Designing a minibinder against a Streptomycetaceae tetratricopeptide repeat protein

The target is a tetratricopeptide repeat protein from Streptomycetaceae: MEWFEQAREAEQLRDWDTAISLVSARAVCSSADYHAHDVHLWHMDLLVGAGRFAELAELARTDSHARRRLNKALRARGDVAGLRERVEAGDGSALYGLVQLLCETGRIEEAERAVRDLGPENEYAQQTLERFRPSPDGP

The starting binder: MTKIEKEVKKLIKKALKRKKISEEKIEEIFNEAVKALSGIKNPDPDPLEMAVEDAIEKVLGISIIID

Computed backbone of the complex, before any changes:
């Protein structure tokens, strides 16, 4: 079967539409067939490479592999609004990346507001804030 | 070895099982991930996986998702 080789070639040439078309036709979200599962993961990786995040977000409604890829890509792009939308849509795991991104870029007050508004009980988000908060009594 | 340290080692092994990485680099990844989780008592799986993925990217320069 030459579809695999065609999809790999299209990917290497950054012909995302061709690669996604070939791969998505064979992607099955099933752990019962590990080969089909690997193709499913490849489909999601192609969506990230192509920047087709709306399609990835649709998959993320029911697929944790897509959710993790979407959140990682949004964080890598510095997309604060996108991560906030993920949390508001019910993906509480996106708060972790949102707070880390805000803190790393010096936006500490925004990070505090995000935790207060979106996840005041999130232990990891609170600890991230503490790591970036200035010490009130330095050495 | 703490519970968090054991989980971090397990995740590093899972993430890099098909890659030939030196023991020195594995130790650097471990130390970086544990540092990022410092002070957390009962982390959920997502923060653990993110800390390990971030450590791998910092030490090796590759983007990876623990599936």
């Amino acid at each position: 079967m030459e579809w695999f080789e065609q999809a790999r070639e299209a990917e290497q040439l950054r012909d995302w539409d061709t690669a996604i078309s070939l791969v998505s036709a064979r992607a099955v979200c099933s752990s019962a067939d590990y080969h089909a599962h690997d193709v499913h993961l490849w489909h999601m990786d192609l969506l990230v490479g192509a920047g087709r995040f709306a399609e990835l977000a649709e998959l993320a409604r029911t697929d944790s592999h897509a959710r993790r890829r979407l959140n990682k890509a949004l964080r890598a792009r510095g997309d604060v609004a996108g991560l906030r939308e993920r949390v508001e849509a019910g993906d509480g795991s996106a708060l972790y990346g949102l707070v880390q991104l805000l803190c790393e870029t010096g936006r500490i007050e925004e990070a505090e507001r995000a935790v207060r508004d979106l996840g005041p009980e999130n232990e990891y988000a609170q600890q991230t804030l503490e790591r970036f908060r200035p010490s009130p009594d330095g050495p | 070895m703490t519970k968090i340290e054991k989980e971090v080692k397990k995740l590093i092994k899972k993430a890099l099982k098909r890659k030939k990485i030196s023991e020195e680099k594995i130790e650097e990844i471990f130390n970086e991930a544990v540092k990022a989780l410092s002070g957390i008592k009962n982390p959920d799986p997502d923060p653990l996986e993110m800390a390990v993925e971030d450590a791998i990217e910092k030490v090796l320069g590759i983007s990876i998702i623990i599936d």

All structures and binding effects here come from computation rather than measurement.

Q: I'm curious: does L37→F + D67→H in the binder leave the target more firmly bound than the starting design does?

A: No, less firmly, by prediction. F37 rests against target Y124, which the helix 2 leucine only grazes. At the binder's C-terminus, H67 still touches target L41 but gives up aspartate's hydrogen bond to H65 and salt bridge with R69. The lost charge is a plausible cause, though this pair alone cannot establish it.

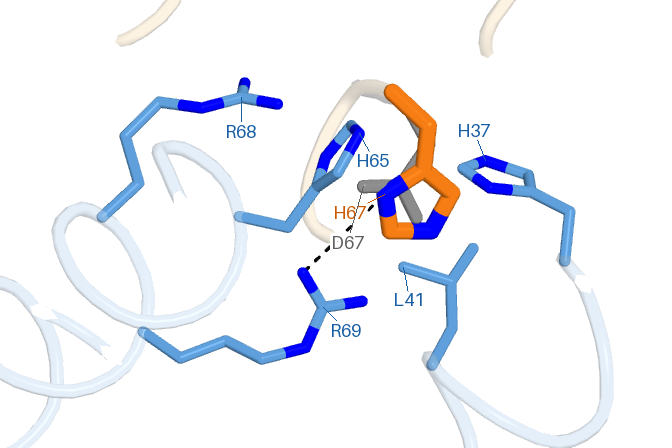
D67→H, with the old side chain in gray, the new one in orange, and target H37, L41, H65, R68 and R69 in blue. Here and below, any dashes link polar atoms that lie close in one sampled model; a bond that most other predictions lack is treated as absent in the text.

Q: Is the interaction likely to be reinforced by L37→F alone?

A: No, it is likely left as is. The ring again lies against target Y124, with no evident benefit. This points to D67→H as the source of the previous loss. The starting design remains the parent, the best design so far, on which each mutant is built.

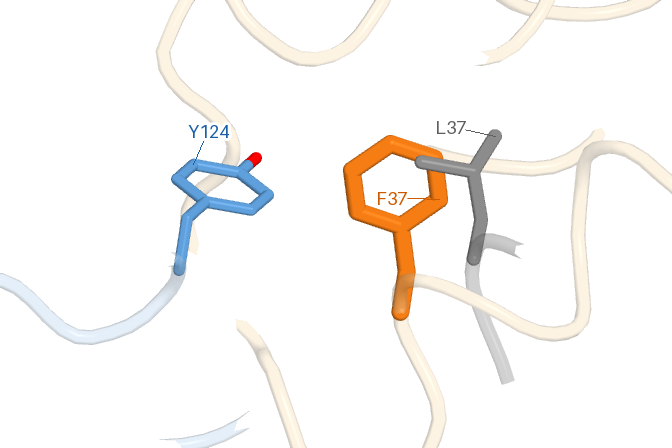
L37→F beside target Y124.

Q: Gain, loss or no change from M50→F?

A: A predicted gain. In helix 3, methionine lies against target Y96 and Q100, while phenylalanine also reaches G97 and Y124. A broad, rigid ring probably fills this tyrosine-lined surface better. Elsewhere, binder E32 forms a salt bridge with target R131, S38 hydrogen-bonds to Q127, and A51 settles against Y124. This mutant becomes the parent.

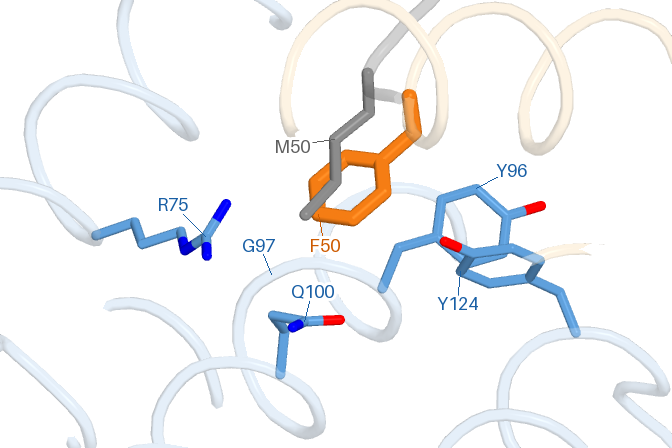
M50→F among target R75, Y96, G97, Q100 and Y124.

Q: What do you think: does I40→N hold the target more firmly than the parent does?

A: No, the modelled hold is weaker. From the loop between helices 2 and 3, isoleucine nestles against target E123, Y124 and Q127, which asparagine merely brushes. Binder S38 also loses its hydrogen bond to Q127, and D67 its packing on H65. Although these target residues are polar, their carbon-rich parts seem to favor a hydrophobic neighbor.

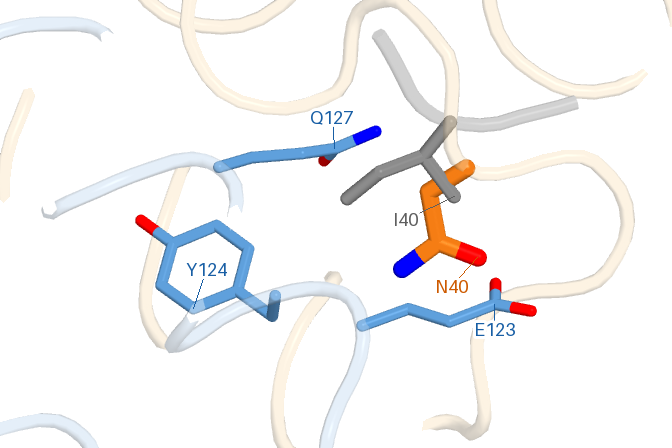
I40→N next to target E123, Y124 and Q127.

Q: Is D67→L likely to strengthen the interaction?

A: No, it is likely undermined, and severely. Leucine leans on target R68 and makes a backbone hydrogen bond to R69, but the L41 and H65 contacts and the R69 salt bridge disappear. Binder I66 loses its backbone bond to R68, and new contacts from D46 to R68 and F50 to R75 do not compensate. Together with the histidine result, this suggests that the aspartate's carboxylate anchors the tail.

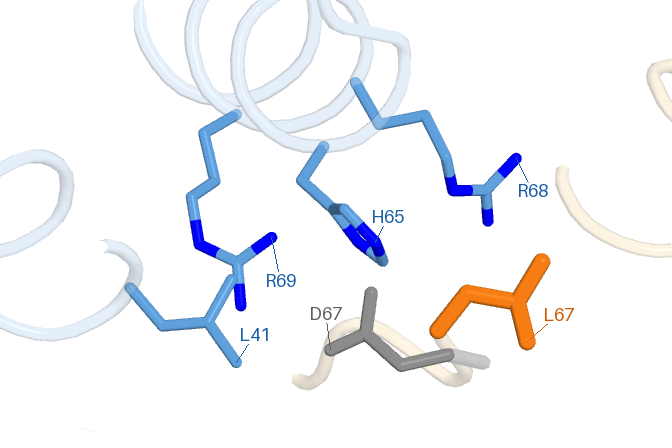
D67→L with target L41, H65, R68 and R69.

Q: Gain, loss or no change from F50→I?

A: A computed loss. Isoleucine keeps target Y96 and Y124 but misses G97 and Q100, and binder A51 comes away from Y124. Hydrophobicity alone appears insufficient here, as the short, branched side chain covers less than the ring.

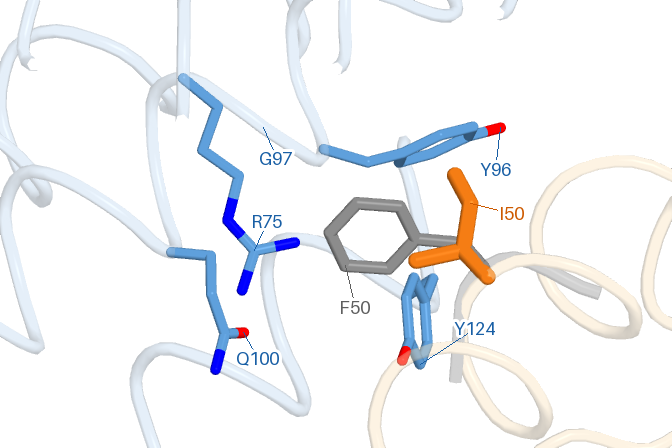
F50→I amid target R75, Y96, G97, Q100 and Y124.

Q: I'd welcome your view: does A51→L + I64→Y grip the target more firmly than the parent does?

A: No, far less firmly, according to the model, which finds no reliable placement for this binder. In the parent, helix 3's A51 sits against target Y124, and the tail's I64 makes a backbone hydrogen bond to K72. Either larger side chain might crowd its surroundings, but neither can be singled out.

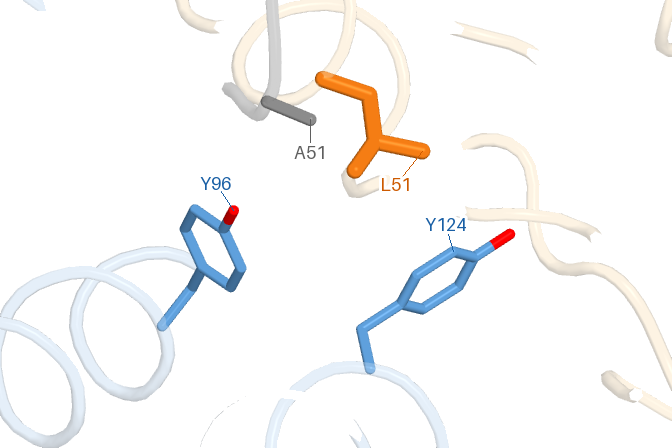
A51→L near target Y96 and Y124.

Q: Is the interaction likely to be reinforced by F50→N?

A: No, it is likely undermined. Asparagine touches target Y96 and Y124, and both it and the backbone of binder A51 hydrogen-bond to Y124. Like isoleucine, however, it leaves G97 and Q100 uncovered. The added hydrogen bonds apparently cannot replace the ring's broad contact, so F50 stays.

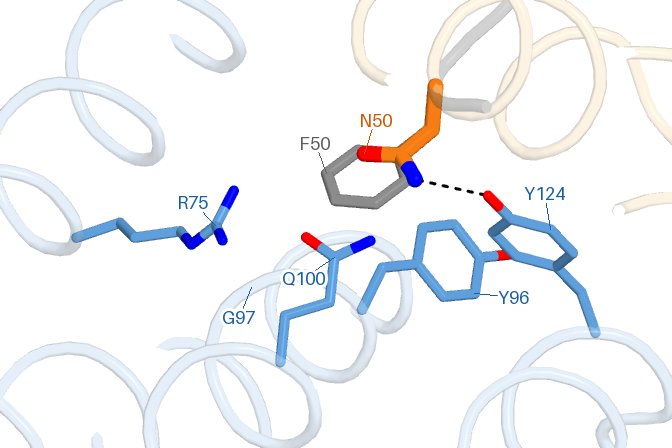
F50→N with target R75, Y96, G97, Q100 and Y124.

Q: Gain, loss or no change from K35→L?

A: No change is predicted. The helix 2 lysine only skims target Q127 and R131. Leucine lies against R131, while binder F50 loses touch with Q100. These shifts may offset each other, or position 35 may simply matter little. The parent keeps K35.

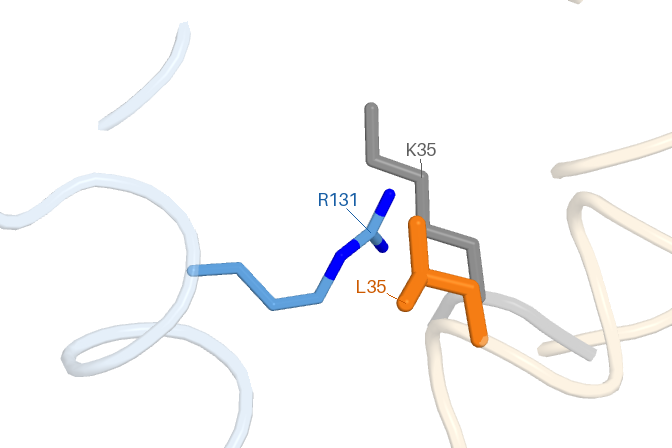
K35→L beside target R131.

Q: I wonder, is the target held more firmly with A51→G than with the parent?

A: No, less firmly in the prediction. Without alanine's methyl group, position 51 hardly meets target Y124. Binder S38 loses its hydrogen bond to Q127, although K41 and N42 gain backbone bonds to E123. The methyl probably provides a snug fit, and glycine may also loosen helix 3.

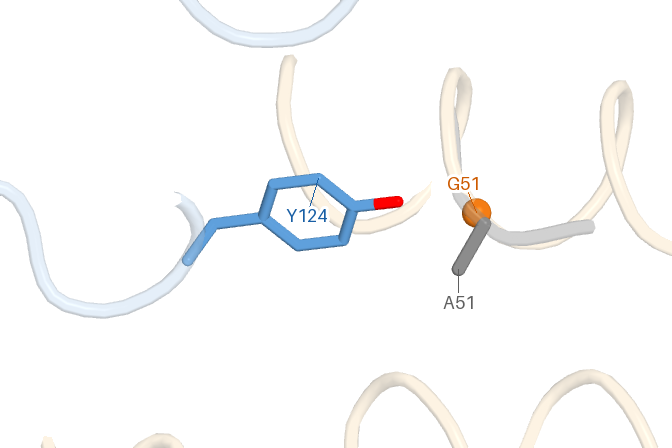
A51→G facing target Y124.

Q: Is D46→E likely to reinforce the interaction?

A: Yes, it is likely reinforced. In the parent, this aspartate near the start of helix 3 rests on target Y96. Glutamate keeps that contact, adds S93 and forms a salt bridge with target R67. Aspartate reaches both in the starting design, so the extra methylene plausibly restores contacts that the F50 parent lacks. E46 is carried forward.

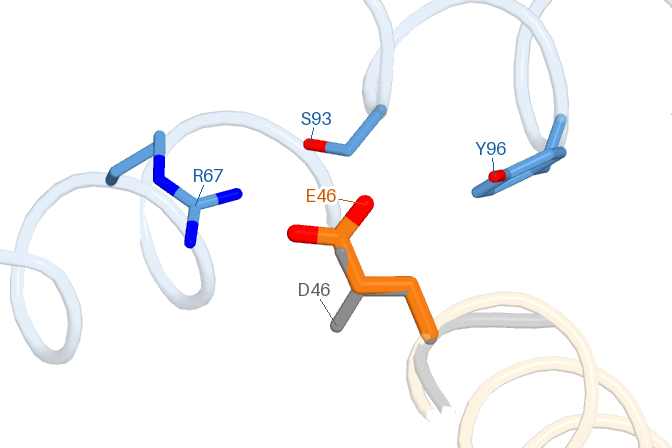
D46→E with target R67, S93 and Y96.

Q: Gain, loss or no change from S38→K + D54→M?

A: A modelled gain. Loop residue S38 only grazes target Q127 in this parent, whereas K38 bonds to it through the backbone. In helix 3, D54 pairs with target R75 but also lies near the negatively charged E104. Methionine removes that likely repulsion and lies against R75. Binder E57 switches its salt bridge from K72 to R75, S63 hydrogen-bonds to K72, and E46 leaves Y96. Neither substitution is tested alone, so the credit stays with the pair, and both enter the parent.

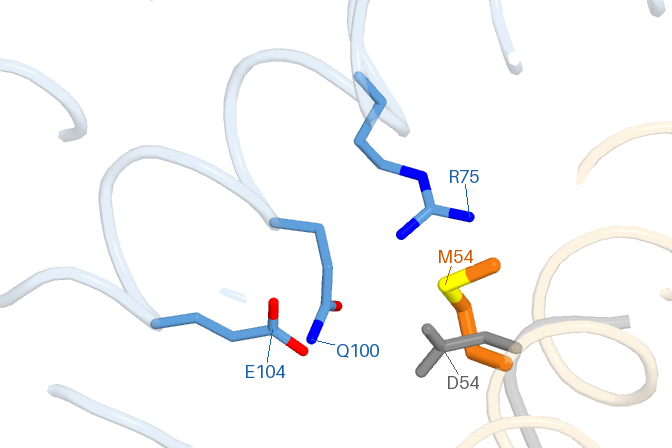
D54→M near target R75, Q100 and E104.

Q: I'd value your insight: does K41→E + I64→V bind the target more firmly than the parent does?

A: No, about as firmly, by prediction. The binder's loop residue K41 scarcely meets target E123, and glutamate finds no lasting partner. V64 preserves the backbone hydrogen bond to target K72, which needs no particular side-chain group, and binder E57 regains its K72 salt bridge. Neither substitution is kept.

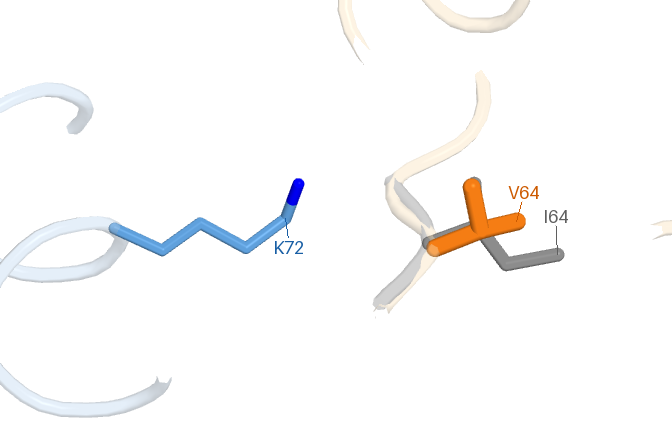
I64→V beside target K72.

Q: Is the interaction likely to be strengthened by P45→E?

A: No, it is likely left as is. At the start of helix 3, neither proline nor glutamate keeps in touch with the target, so the added charge presumably has nothing to pair with.

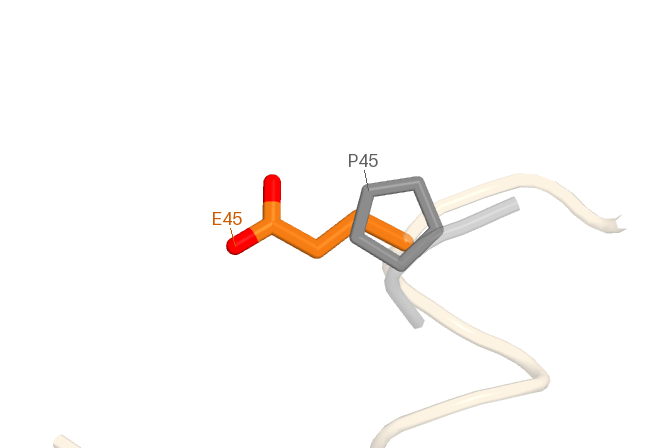
P45→E, with no target residue close enough to be drawn.

Q: Gain, loss or no change from K35→H?

A: No computed change. Histidine, like lysine, only brushes target Q127 and R131. Since leucine is also neutral, this position seems to be a tolerant edge of the interface.

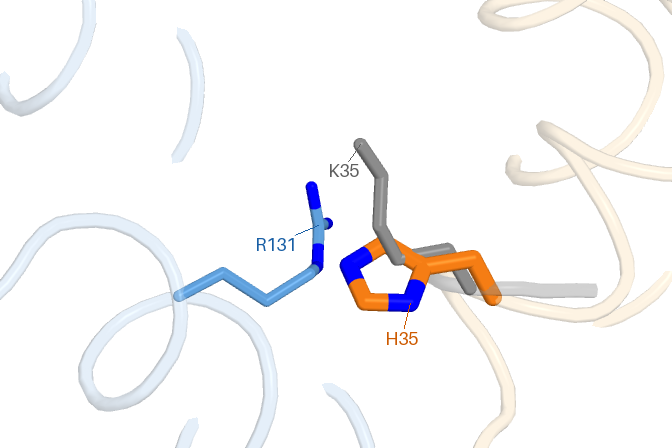
K35→H near target R131.

Q: I'm curious whether E32→W leaves the target more firmly bound than the parent does. What do you expect?

A: No, the modelled binding is about as firm. The helix 2 glutamate's salt bridge with target R131 gives way to a glancing contact, while binder K58 picks up a salt bridge with target E104. The new pair may compensate, or the old one may contribute little.

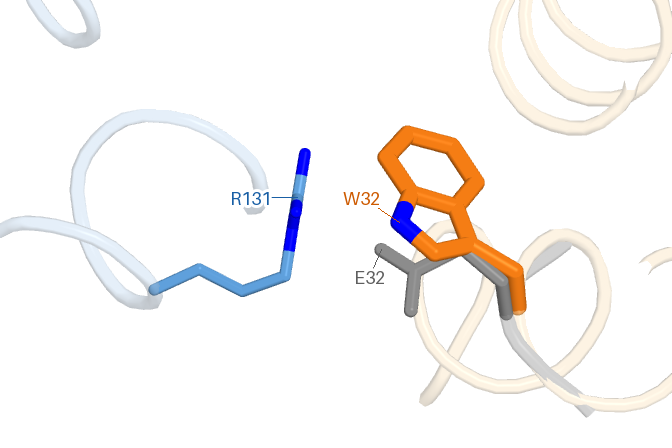
E32→W beside target R131.

Q: Is the interaction likely to be reinforced by I66→K?

A: No, it is likely undermined, by a wide margin. In the tail, I66 makes a backbone hydrogen bond to target R68, which lysine scarcely touches. Binder E49 and E53 both lose their salt bridges with R68 as well. A charged side chain here may unsettle the tail and the whole arrangement around that arginine.

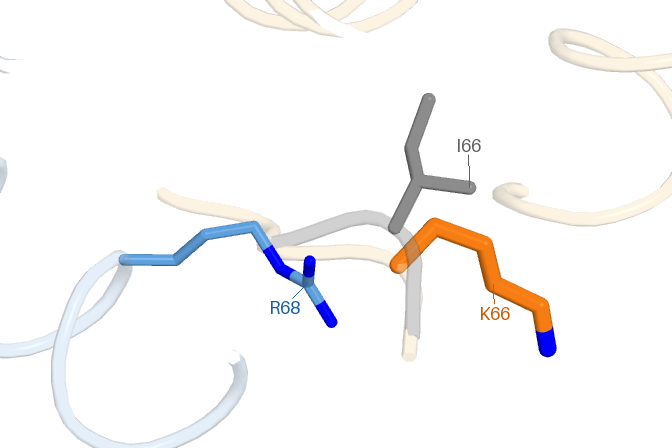
I66→K next to target R68.

Q: Gain, loss or no change from I66→D?

A: A large predicted loss. An acid might seem a natural partner for target R68, yet no dependable bound structure emerges. Because both charges fare badly, simple repulsion is an unlikely explanation. The hydrophobic isoleucine more probably holds the tail in position for its backbone bond.

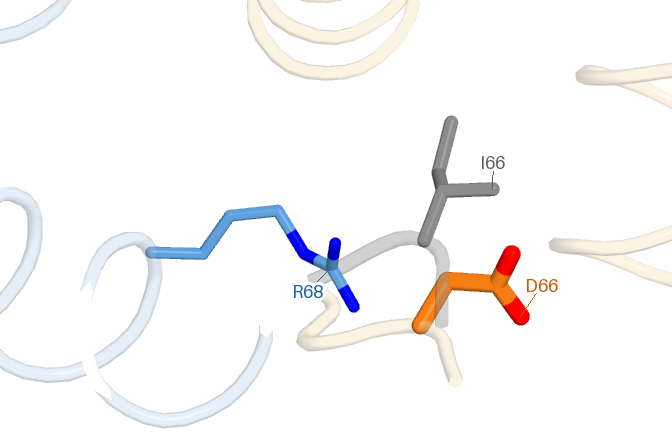
I66→D next to target R68.

Q: What is your view: does E32→V secure the target more firmly than the parent does?

A: No, about as firmly, in the model. Valine gives up the salt bridge with target R131 and makes no lasting contact in its place. With tryptophan also neutral, that bridge appears dispensable. The parent keeps E32.

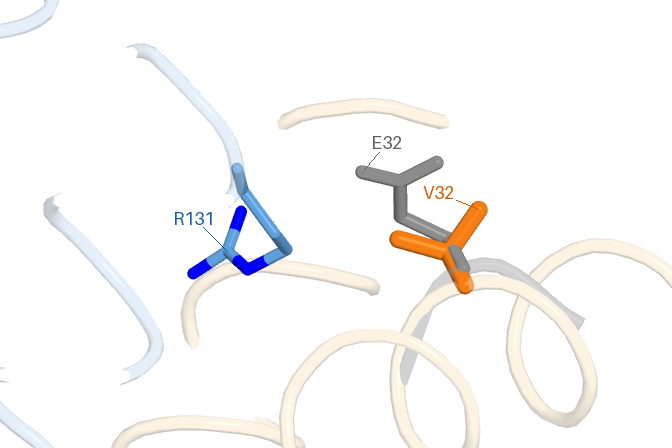
E32→V near target R131.

The best design overall carries S38→K + D46→E + M50→F + D54→M. It is predicted to bind far better than the starting design, and its interface is modelled with confidence.

Its sequence: MTKIEKEVKKLIKKALKRKKISEEKIEEIFNEAVKALKGIKNPDPEPLEFAVEMAIEKVLGISIIID

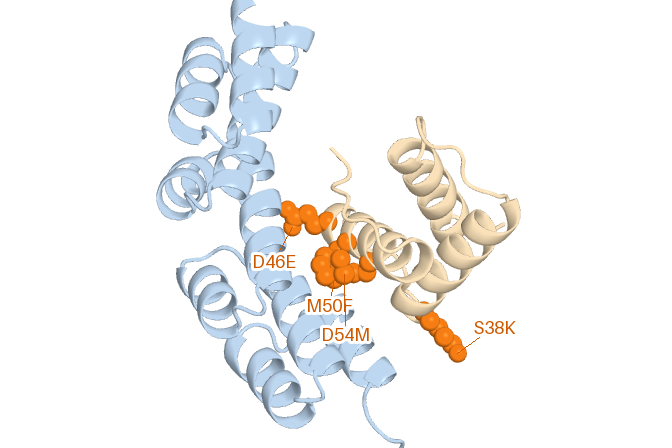
The final complex, with the target in pale blue, the binder in pale orange and the side chains that differ from the start as orange spheres.

For this target, the predictions favor a hydrophobic center built around its Y96 and Y124. Binder position 50 does best with phenylalanine, which also covers target G97 and Q100, while methionine, isoleucine and asparagine fall short. Beside it, P47 lies against both tyrosines, alanine at 51 beats glycine, and isoleucine at 40 beats asparagine against target E123, Y124 and Q127.

The target's basic patch calls for acids in the right places and a well-seated tail. Binder E49 and E53 pair with target R68, E57 with R75, and D67 with R69, while I64 and I66 make backbone bonds to K72 and R68. Glutamate is favored over aspartate at 46, although its contacts are not prominent in the final model. M54, which avoids placing an acid near target E104, is supported only in combination with K38.

The predictions argue against a charge at binder position 66, replacing D67 with histidine or leucine, and enlarging 51 and 64 together. The substitutions tried at 32, 35, 37 and 45, and at 41 together with valine at 64, make little difference to modelled binding.